# Editing a nanobody against a Thermoprotei metallo-beta-lactamase domain-containing protein

Target, a metallo-beta-lactamase domain-containing protein from Thermoprotei: MKIVKFVLSPLHTNCYVIYSNVEAMAIDPGWPQGVEAIVKFLDDLGLKLKFVVATHGHFDHVLGVAKLKELTDFTFLTHVADLPLIKEAHVLARKLFNVSTSEVPEPDSYVVEGSELSLAGVKLKVLETPGHTMGSITLVGEDVAFTGDTLFKGTIGRVDFPHSSSKAMVESLRKLANLPKNTTLYPGHGEHTRLDEELLRNYYLRKALKKL

Starting nanobody, numbered sequentially along the chain: QVQLVESGGGLVQAGDSLRLSCAASGRTFSKYDMGWFRQALGKEREFVAVINRHGGVTYYTDSVKGRFTISRDNAKNTVYLQMNSLKPEDTAVYYCARHRFPRPVKPDLEEEYGYWGQGTQVTVSS

In silico complex, binder last:
């Protein structure tokens, strides 16, 4: 399994492209600008885009989906609890950044805790990790996890939005802490990190686990 | 008019493997998620596994995870259940099922399945 990062959106959202053999998936194609480079990368390597997954429904993680569907075919997946956020994503982008974007397409299927995504024999497991949003998910592969905006290098996702829950975030962080300690974390923003490093140094993770 | 026909059941020893097949009729097989359920004697029917219409997204009940694999071949209108490391507790009638709707929300909820096969018996002796 190989992982490539494209930084999209004015908020510098990490879009990950994961591939094995000739199959690929994209995680959080957050902005219409830049998805052409993703399609070019896929075409240059002869990769078929099988899935696009949104870790959560905030606009900077989903606004590239419509443009990407214009350019190539794929199955769009997310958790149903974030559908309201997906539906309003283009409105919020206009309000905050004065841009007109297409509406985000309705997901083709929804994922739940324990769903498995297969990519040329490589498996990613879905964990429900609500808190930042109620439909937030983490994708877990072999020694890797794509944590969206739940757990970052040195911090955690905000939980002060009307649709957030700080109680759910604590439970979700405890769930992530149970992953193998050598797991590499690929967050929705910023640099990748390791779970063992975050267990040692991340104040907000340690506070959630009561390990200050 | 969807008809589902399971095959591949039988009597096996604990630790053995079996592969169940479910042949579906009709033109809409590839538009719907497919599932397997099972019913042991004296128990309610329970969810085993589901695979999405495209074949890349799966979900399993905890008791079979790591031992069972659901797959599908849309060209043959067939869904499969590969059952490895069988246990006496896996003894049941196994049912193939198709979802009612193209975009299901609760993949393990029996009420979301609208079409059912007649079942195939799997018996695992110790």
């Amino acid at each position: 399994m190989k992982i490539v990062k494209f930084v999209l959106s004015p908020l510098h959202t990490n879009c990950y492209v994961i591939y094995s053999n000739v199959e690929a998936m994209a995680i959080d194609p957050g902005w219409p600008q830049g998805v052409e480079a993703i399609v070019k990368f896929l075409d240059d390597l002869g990769l078929k885009l099988k899935f696009v997954v949104a870790t959560h429904g905030h606009f900077d993680h989903v606004l590239g989906v419509a443009k990407l569907k214009e350019l190539t075919d794929f199955t769009f997946l997310t958790h149903v609890a974030d559908l309201p956020l997906i539906k309003e994503a283009h409105v919020l982008a206009r309000k905050l950044f004065n841009v007109s974007t297409s509406e985000v397409p309705e997901p083709d299927s929804y994922v739940v805790e324990g769903s498995e995504l297969s990519l040329a024999g490589v498996k990613l497991k879905v964990l429900e990790t609500p808190g930042h949003t109620m439909g937030s998910i983490t994708l877990v592969g072999e020694d890797v996890a794509f944590t969206g905006d739940t757990l970052f290098k040195g911090t955690i996702g905000r939980v002060d939005f009307p649709h957030s829950s700080s109680k759910a975030m604590v439970e979700s962080l405890r769930k992530l802490a149970n992953l193998p300690k050598n797991t590499t974390l690929y967050p929705g923003h910023g640099e990748h990190t390791r779970l063992d490093e975050e267990l040692l140094r991340n104040y907000y993770l340690r506070k959630a686990l009561k390990k200050l | 008019q969807v008809q589902l026909v399971e095959s591949g059941g039988g009597l096996v020893q604990a630790g053995d493997s079996l592969r169940l097949s479910c042949a579906a009729s009709g033109r809409t097989f590839s538009k719907y998620d497919m599932g397997w359920f099972r019913q042991a004697l004296g128990k309610e029917r329970e969810f085993v596994a589901v695979i999405n219409r495209h074949g890349g997204v799966t979900y399993y009940t905890d008791s079979v995870k790591g031992r069972f694999t659901i797959s599908r071949d849309n060209a043959k209108n067939t869904v499969y259940l590969q059952m490895n490391s069988l246990k006496p507790e896996d003894t049941a009638v196994y049912y193939c099922a198709r979802h009612r709707f193209p975009r299901p929300v609760k993949p393990d909820l029996e009420e979301e399945y609208g079409y059912w096969g007649q079942g195939t018996q799997v018996t695992v002796s110790s």

All structures and binding effects here were predicted from modelled interfaces, not measured.

## p.His54Ile

The first variant put isoleucine in place of His54, in the nanobody's CDR2. The starting design could not be placed reliably on the target, so histidine had no assignable partners. The edit yielded a looser predicted binder. Its placement was also uncertain, leaving no contacts to explain the difference.

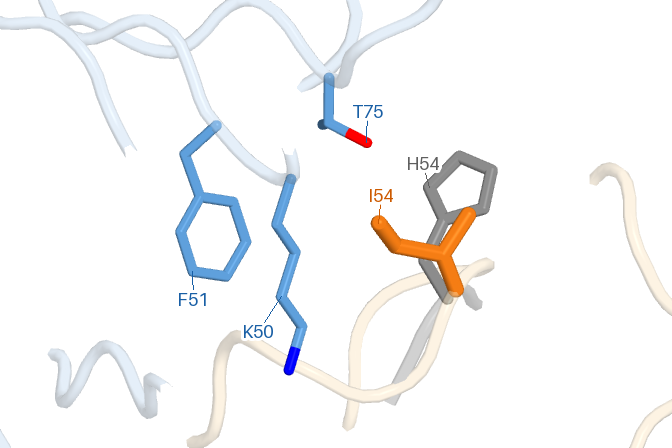
The p.His54Ile edit, with the old side chain gray, the new one orange, and target Lys50, Phe51 and Thr75 blue. Each close-up shows one of several predicted models, with close polar atoms joined by dashes; a bond that most other predictions lack is treated as absent in the text.

## p.His54Gln

The same histidine was next changed to glutamine. Under p.His54Gln, predicted affinity went up sharply, and this variant became the current lead. The complex now had a credible arrangement, with Gln54 resting against target Thr75. A flexible, neutral amide apparently suited this spot better than a ring or a branched hydrocarbon.

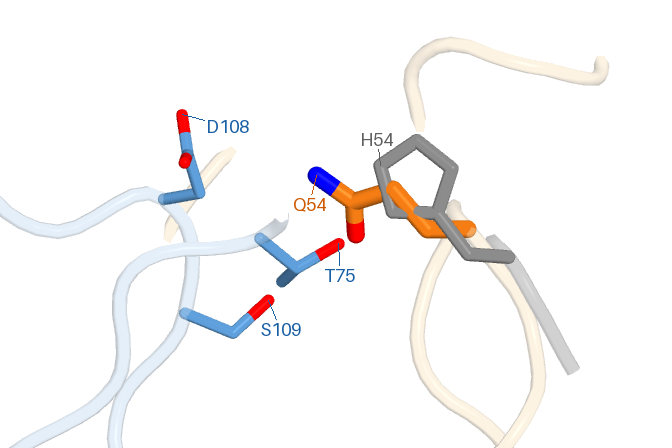
The p.His54Gln edit with target Thr75, Asp108 and Ser109.

## p.Gly56Ile

In CDR2, Gly56 made a backbone-to-backbone hydrogen bond with target Ser118. The p.Gly56Ile variant looked like a better binder in the model and became the current lead.

Ile56 gave up that bond and packed against target Phe51 and Thr75. Nearby, binder Asn52 gained a hydrogen bond to target Ser109, and binder Val57 traded target Phe51 for Val111. Covering nonpolar surface, together with these adjustments, probably outweighed the lost bond.

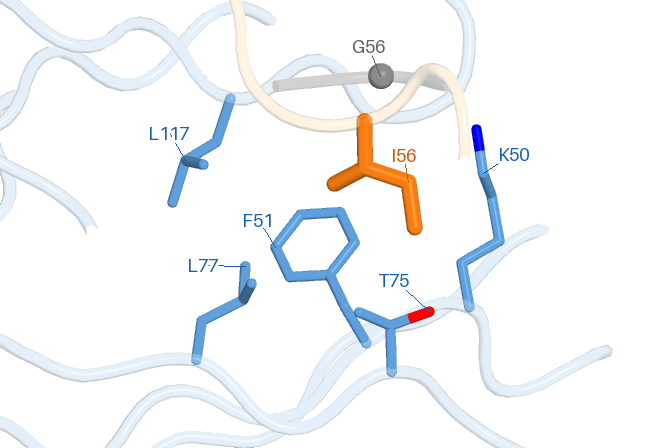
The p.Gly56Ile edit with target Lys50, Phe51, Thr75, Leu77 and Leu117.

## p.Gln54Asn and p.Val57Ile

This pair shortened Gln54, which touched target Thr75 and hydrogen-bonded to Ser109, and enlarged Val57, which sat against target Leu77, Val111 and Leu117. The modelling suggested that the edits greatly loosened binding. No dependable placement remained. Asparagine may have fallen short, or isoleucine may have crowded its neighbours, but the effects could not be separated.

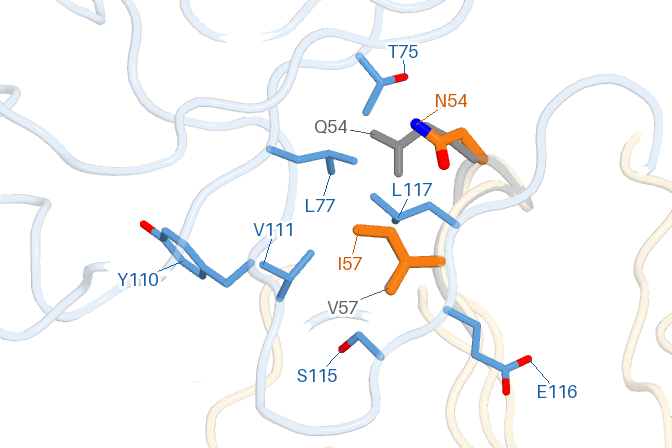
The p.Gln54Asn and p.Val57Ile variant laid onto the earlier design's pose, with target Thr75, Leu77, Val111 and Leu117.

## p.Pro104Ser

Pro104, in CDR3, only grazed target Tyr110. Changing it to serine lowered predicted affinity. Ser104 grazed the same tyrosine, so the contacts did not explain the loss; perhaps proline's ring had helped hold the loop in shape.

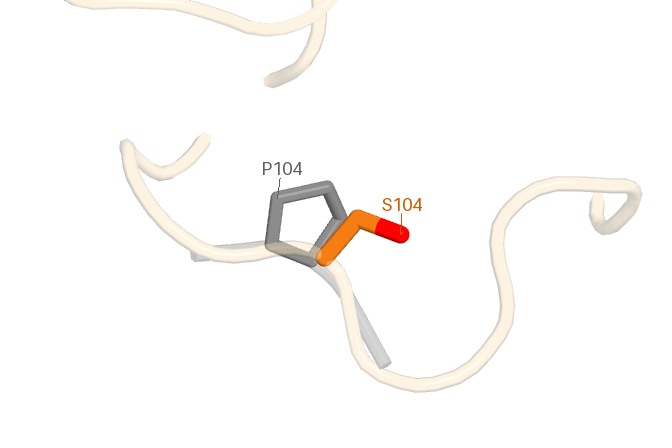
The p.Pro104Ser edit, with no target residue near enough to draw.

## p.Pro104Leu

Leucine was then tried in place of the same lightly contacting proline. This edit yielded a much looser predicted binder than the current lead.

Leu104 still only brushed target Tyr110, but binder Tyr59, Arg103 and Val105 lost their packing against target Val112, Asp108 and Val80, respectively. With both a polar and a hydrophobic replacement faring poorly, proline's likely contribution was backbone geometry.

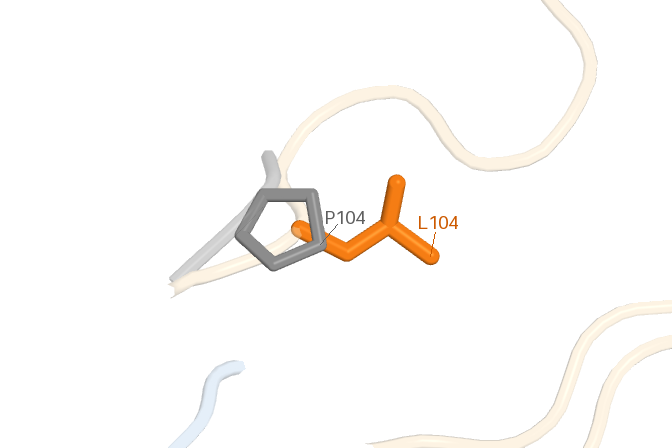
The p.Pro104Leu edit, with no target residue within drawing range.

## p.Val57Ser

This edit put serine where CDR2 Val57 met target Leu77, Val111 and Leu117. Under p.Val57Ser, computed affinity went down steeply. The nanobody could no longer be positioned with confidence. A small hydroxyl side chain was presumably a poor substitute for valine against that hydrophobic cluster.

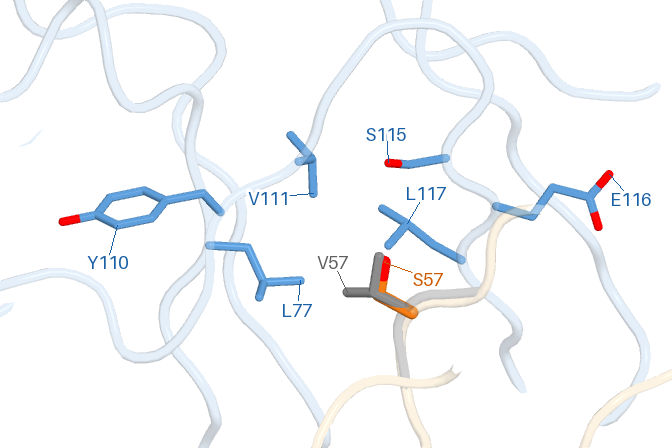
The p.Val57Ser variant laid onto the earlier design's pose, with target Leu77, Val111 and Leu117.

## p.Ile56Tyr

Ile56, lying against target Phe51 and Thr75, was exchanged for tyrosine. The variant looked like a far worse binder than the current lead in the prediction. Its binding geometry was unresolved, so a poor fit of the larger, rigid ring was only a guess.

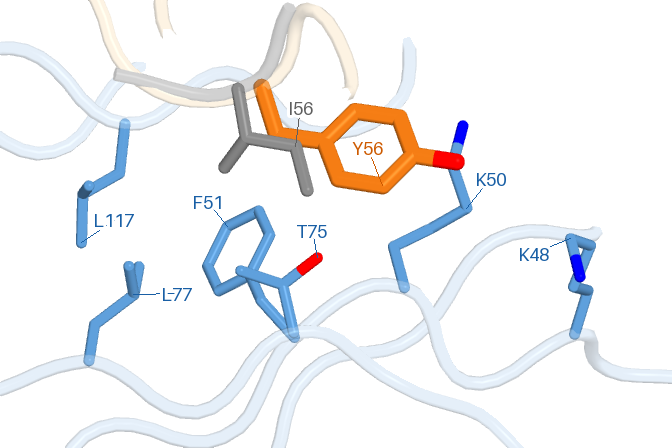
The p.Ile56Tyr edit with target Lys48, Lys50, Phe51, Thr75, Leu77 and Leu117.

## p.Arg53Lys and p.Tyr59Leu

Before these two CDR2 edits, Arg53 hydrogen-bonded to the backbone of target Asp108, and Tyr59 lay against target Val112 and Gly114. The modelled complex suggested that the pair tightened binding, and both were carried into the current lead.

Lys53 kept the backbone bond, Leu59 touched only target Gly114, and binder Arg103 stopped packing against target Asp108. These contacts offered no clear reason for the gain, and neither edit could be credited alone.

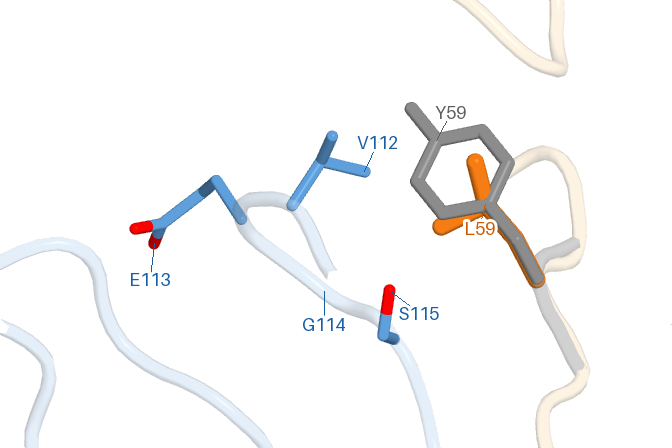
The p.Tyr59Leu edit with target Val112, Glu113, Gly114 and Ser115.

## p.Lys53Asn and p.Leu59Asn

Asparagine replaced both Lys53, bonded to the target's Asp108 backbone, and Leu59, resting on target Gly114. Together the edits lowered predicted affinity substantially.

Asn53 merely brushed target Ser109. Asn59 hydrogen-bonded to the target's Glu113 backbone and to Ser115, which it also packed against, while binder Ile56 picked up target Lys50. The new bonds may not have repaid the cost of stripping water from an amide and losing the old contacts, though either edit could have been responsible.

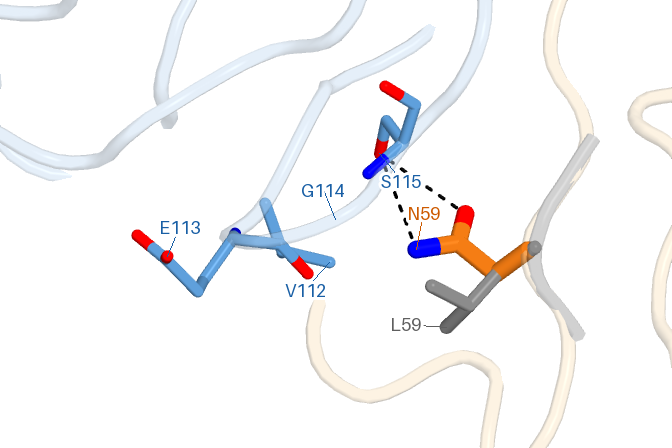
The p.Leu59Asn edit with target Val112, Glu113, Gly114 and Ser115.

## p.Gln54Arg and p.Pro104Gly

This variant altered Gln54, the partner of target Thr75 and Ser109, along with Pro104, at the edge of target Tyr110. Applied to the current lead, the edits yielded a far looser predicted binder.

Arg54 hydrogen-bonded to target Thr75 but lacked glutamine's bond to Ser109, and Gly104 scarcely reached target Tyr110. The altered bonding, a floppier CDR3, or both might have accounted for the drop.

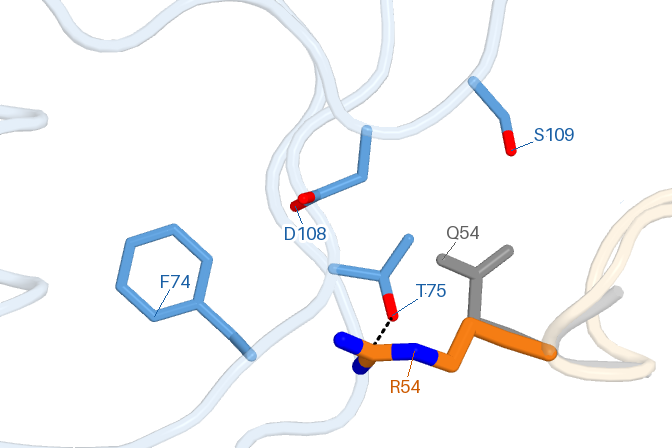
The p.Gln54Arg edit with target Phe74, Thr75, Asp108 and Ser109.

## p.Thr58Tyr

Thr58, in CDR2, shared a main-chain hydrogen bond with Glu116 on a target strand. Under p.Thr58Tyr, expected affinity went down markedly. Tyr58 kept that bond and added packing against the glutamate, so the contacts left the loss unexplained. Possibly the compact, beta-branched threonine better supported the local backbone.

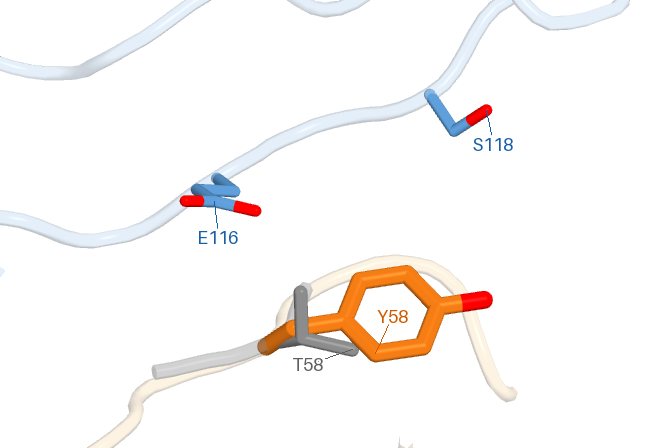
The p.Thr58Tyr edit with target Glu116 and Ser118.

## p.Asn52Thr

CDR2 Asn52, hydrogen-bonded to target Ser109, was changed to threonine. In the model, this variant looked like a worse binder than the current lead. Thr52 made only glancing contact with the serine, probably because its hydroxyl could not reach as far as the amide.

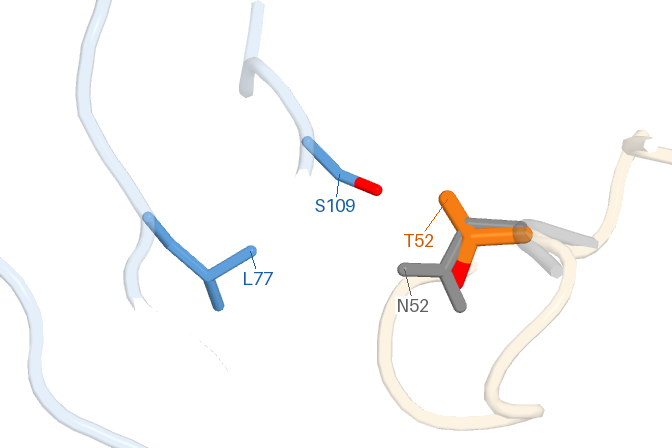
The p.Asn52Thr edit with target Leu77 and Ser109.

## p.Ile56Tyr alongside Lys53 and Leu59

Tyrosine again replaced Ile56, the partner of target Phe51 and Thr75, now in a binder carrying Lys53 and Leu59. The modelled complex suggested that the edit greatly loosened binding.

This time the contacts were interpretable. Tyr56 packed against target Lys50 and Phe51, hydrogen-bonded to that lysine, and recovered the main-chain bond to target Ser118. However, binder Asn52 and Gln54 lost their bonds to target Ser109, and binder Val57 left target Val111. The ring seemed to fit only at its neighbours' expense.

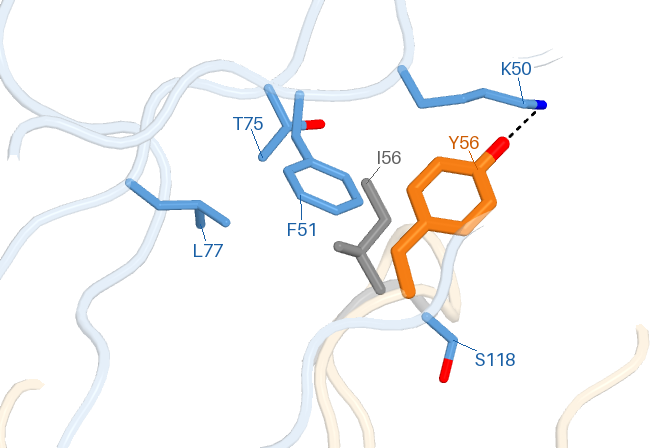
The p.Ile56Tyr edit with target Lys50, Phe51, Thr75, Leu77 and Ser118.

## p.Gln54Arg

Here arginine replaced Gln54, beside target Thr75 and Ser109, with binder Pro104 left intact. The edit lowered predicted affinity severely. No trustworthy placement emerged, but arginine alone was sufficient for a large loss, perhaps through its length or charge.

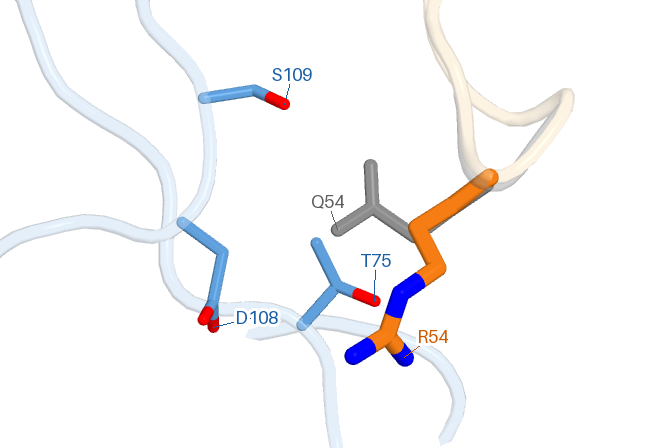
The p.Gln54Arg edit with target Thr75, Asp108 and Ser109.

## The final design and what the target wants

The best design carried p.Arg53Lys, p.His54Gln, p.Gly56Ile and p.Tyr59Leu, all in CDR2. It had a confidently modelled interface and was predicted to bind far better than the starting nanobody.

Final sequence: QVQLVESGGGLVQAGDSLRLSCAASGRTFSKYDMGWFRQALGKEREFVAVINKQGIVTLYTDSVKGRFTISRDNAKNTVYLQMNSLKPEDTAVYYCARHRFPRPVKPDLEEEYGYWGQGTQVTVSS

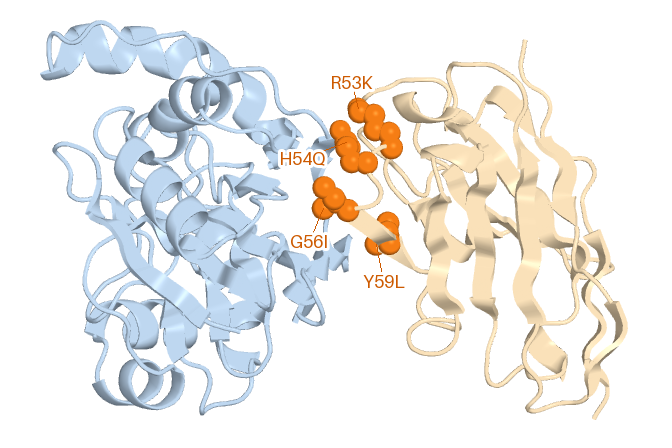
The whole final complex, with the target pale blue, the binder pale orange, and side chains that differ from the start as orange spheres.

The predictions favored moderately sized, branched hydrophobic residues at the centre of CDR2: Ile56 against target Phe51 and Thr75, and Val57 against target Leu77, Val111 and Leu117. Beside them, they favored the neutral amides Asn52 and Gln54, both reaching target Ser109, and a compact Thr58 pairing backbones with target Glu116. Binder Lys53 and Leu59 were supported only as a pair.

CDR3 supplied further contacts, though these were never edited directly. Its Arg103 formed a salt bridge with target Glu106 and lay against Tyr110, its Val105 met target Val80 and Tyr110, and its Pro107 covered target Val112. Proline was preferred at binder position 104 despite minimal contact. In the framework, Tyr60 packed against target Glu116, while Lys65 sat near target Lys125, a possible repulsion left untested.

The predictions argued against tyrosine at binder positions 56 and 58, serine at 57, arginine or isoleucine at 54, and threonine at 52. Extra contacts at an edited residue were no guarantee of better predicted binding, especially when existing ones were lost.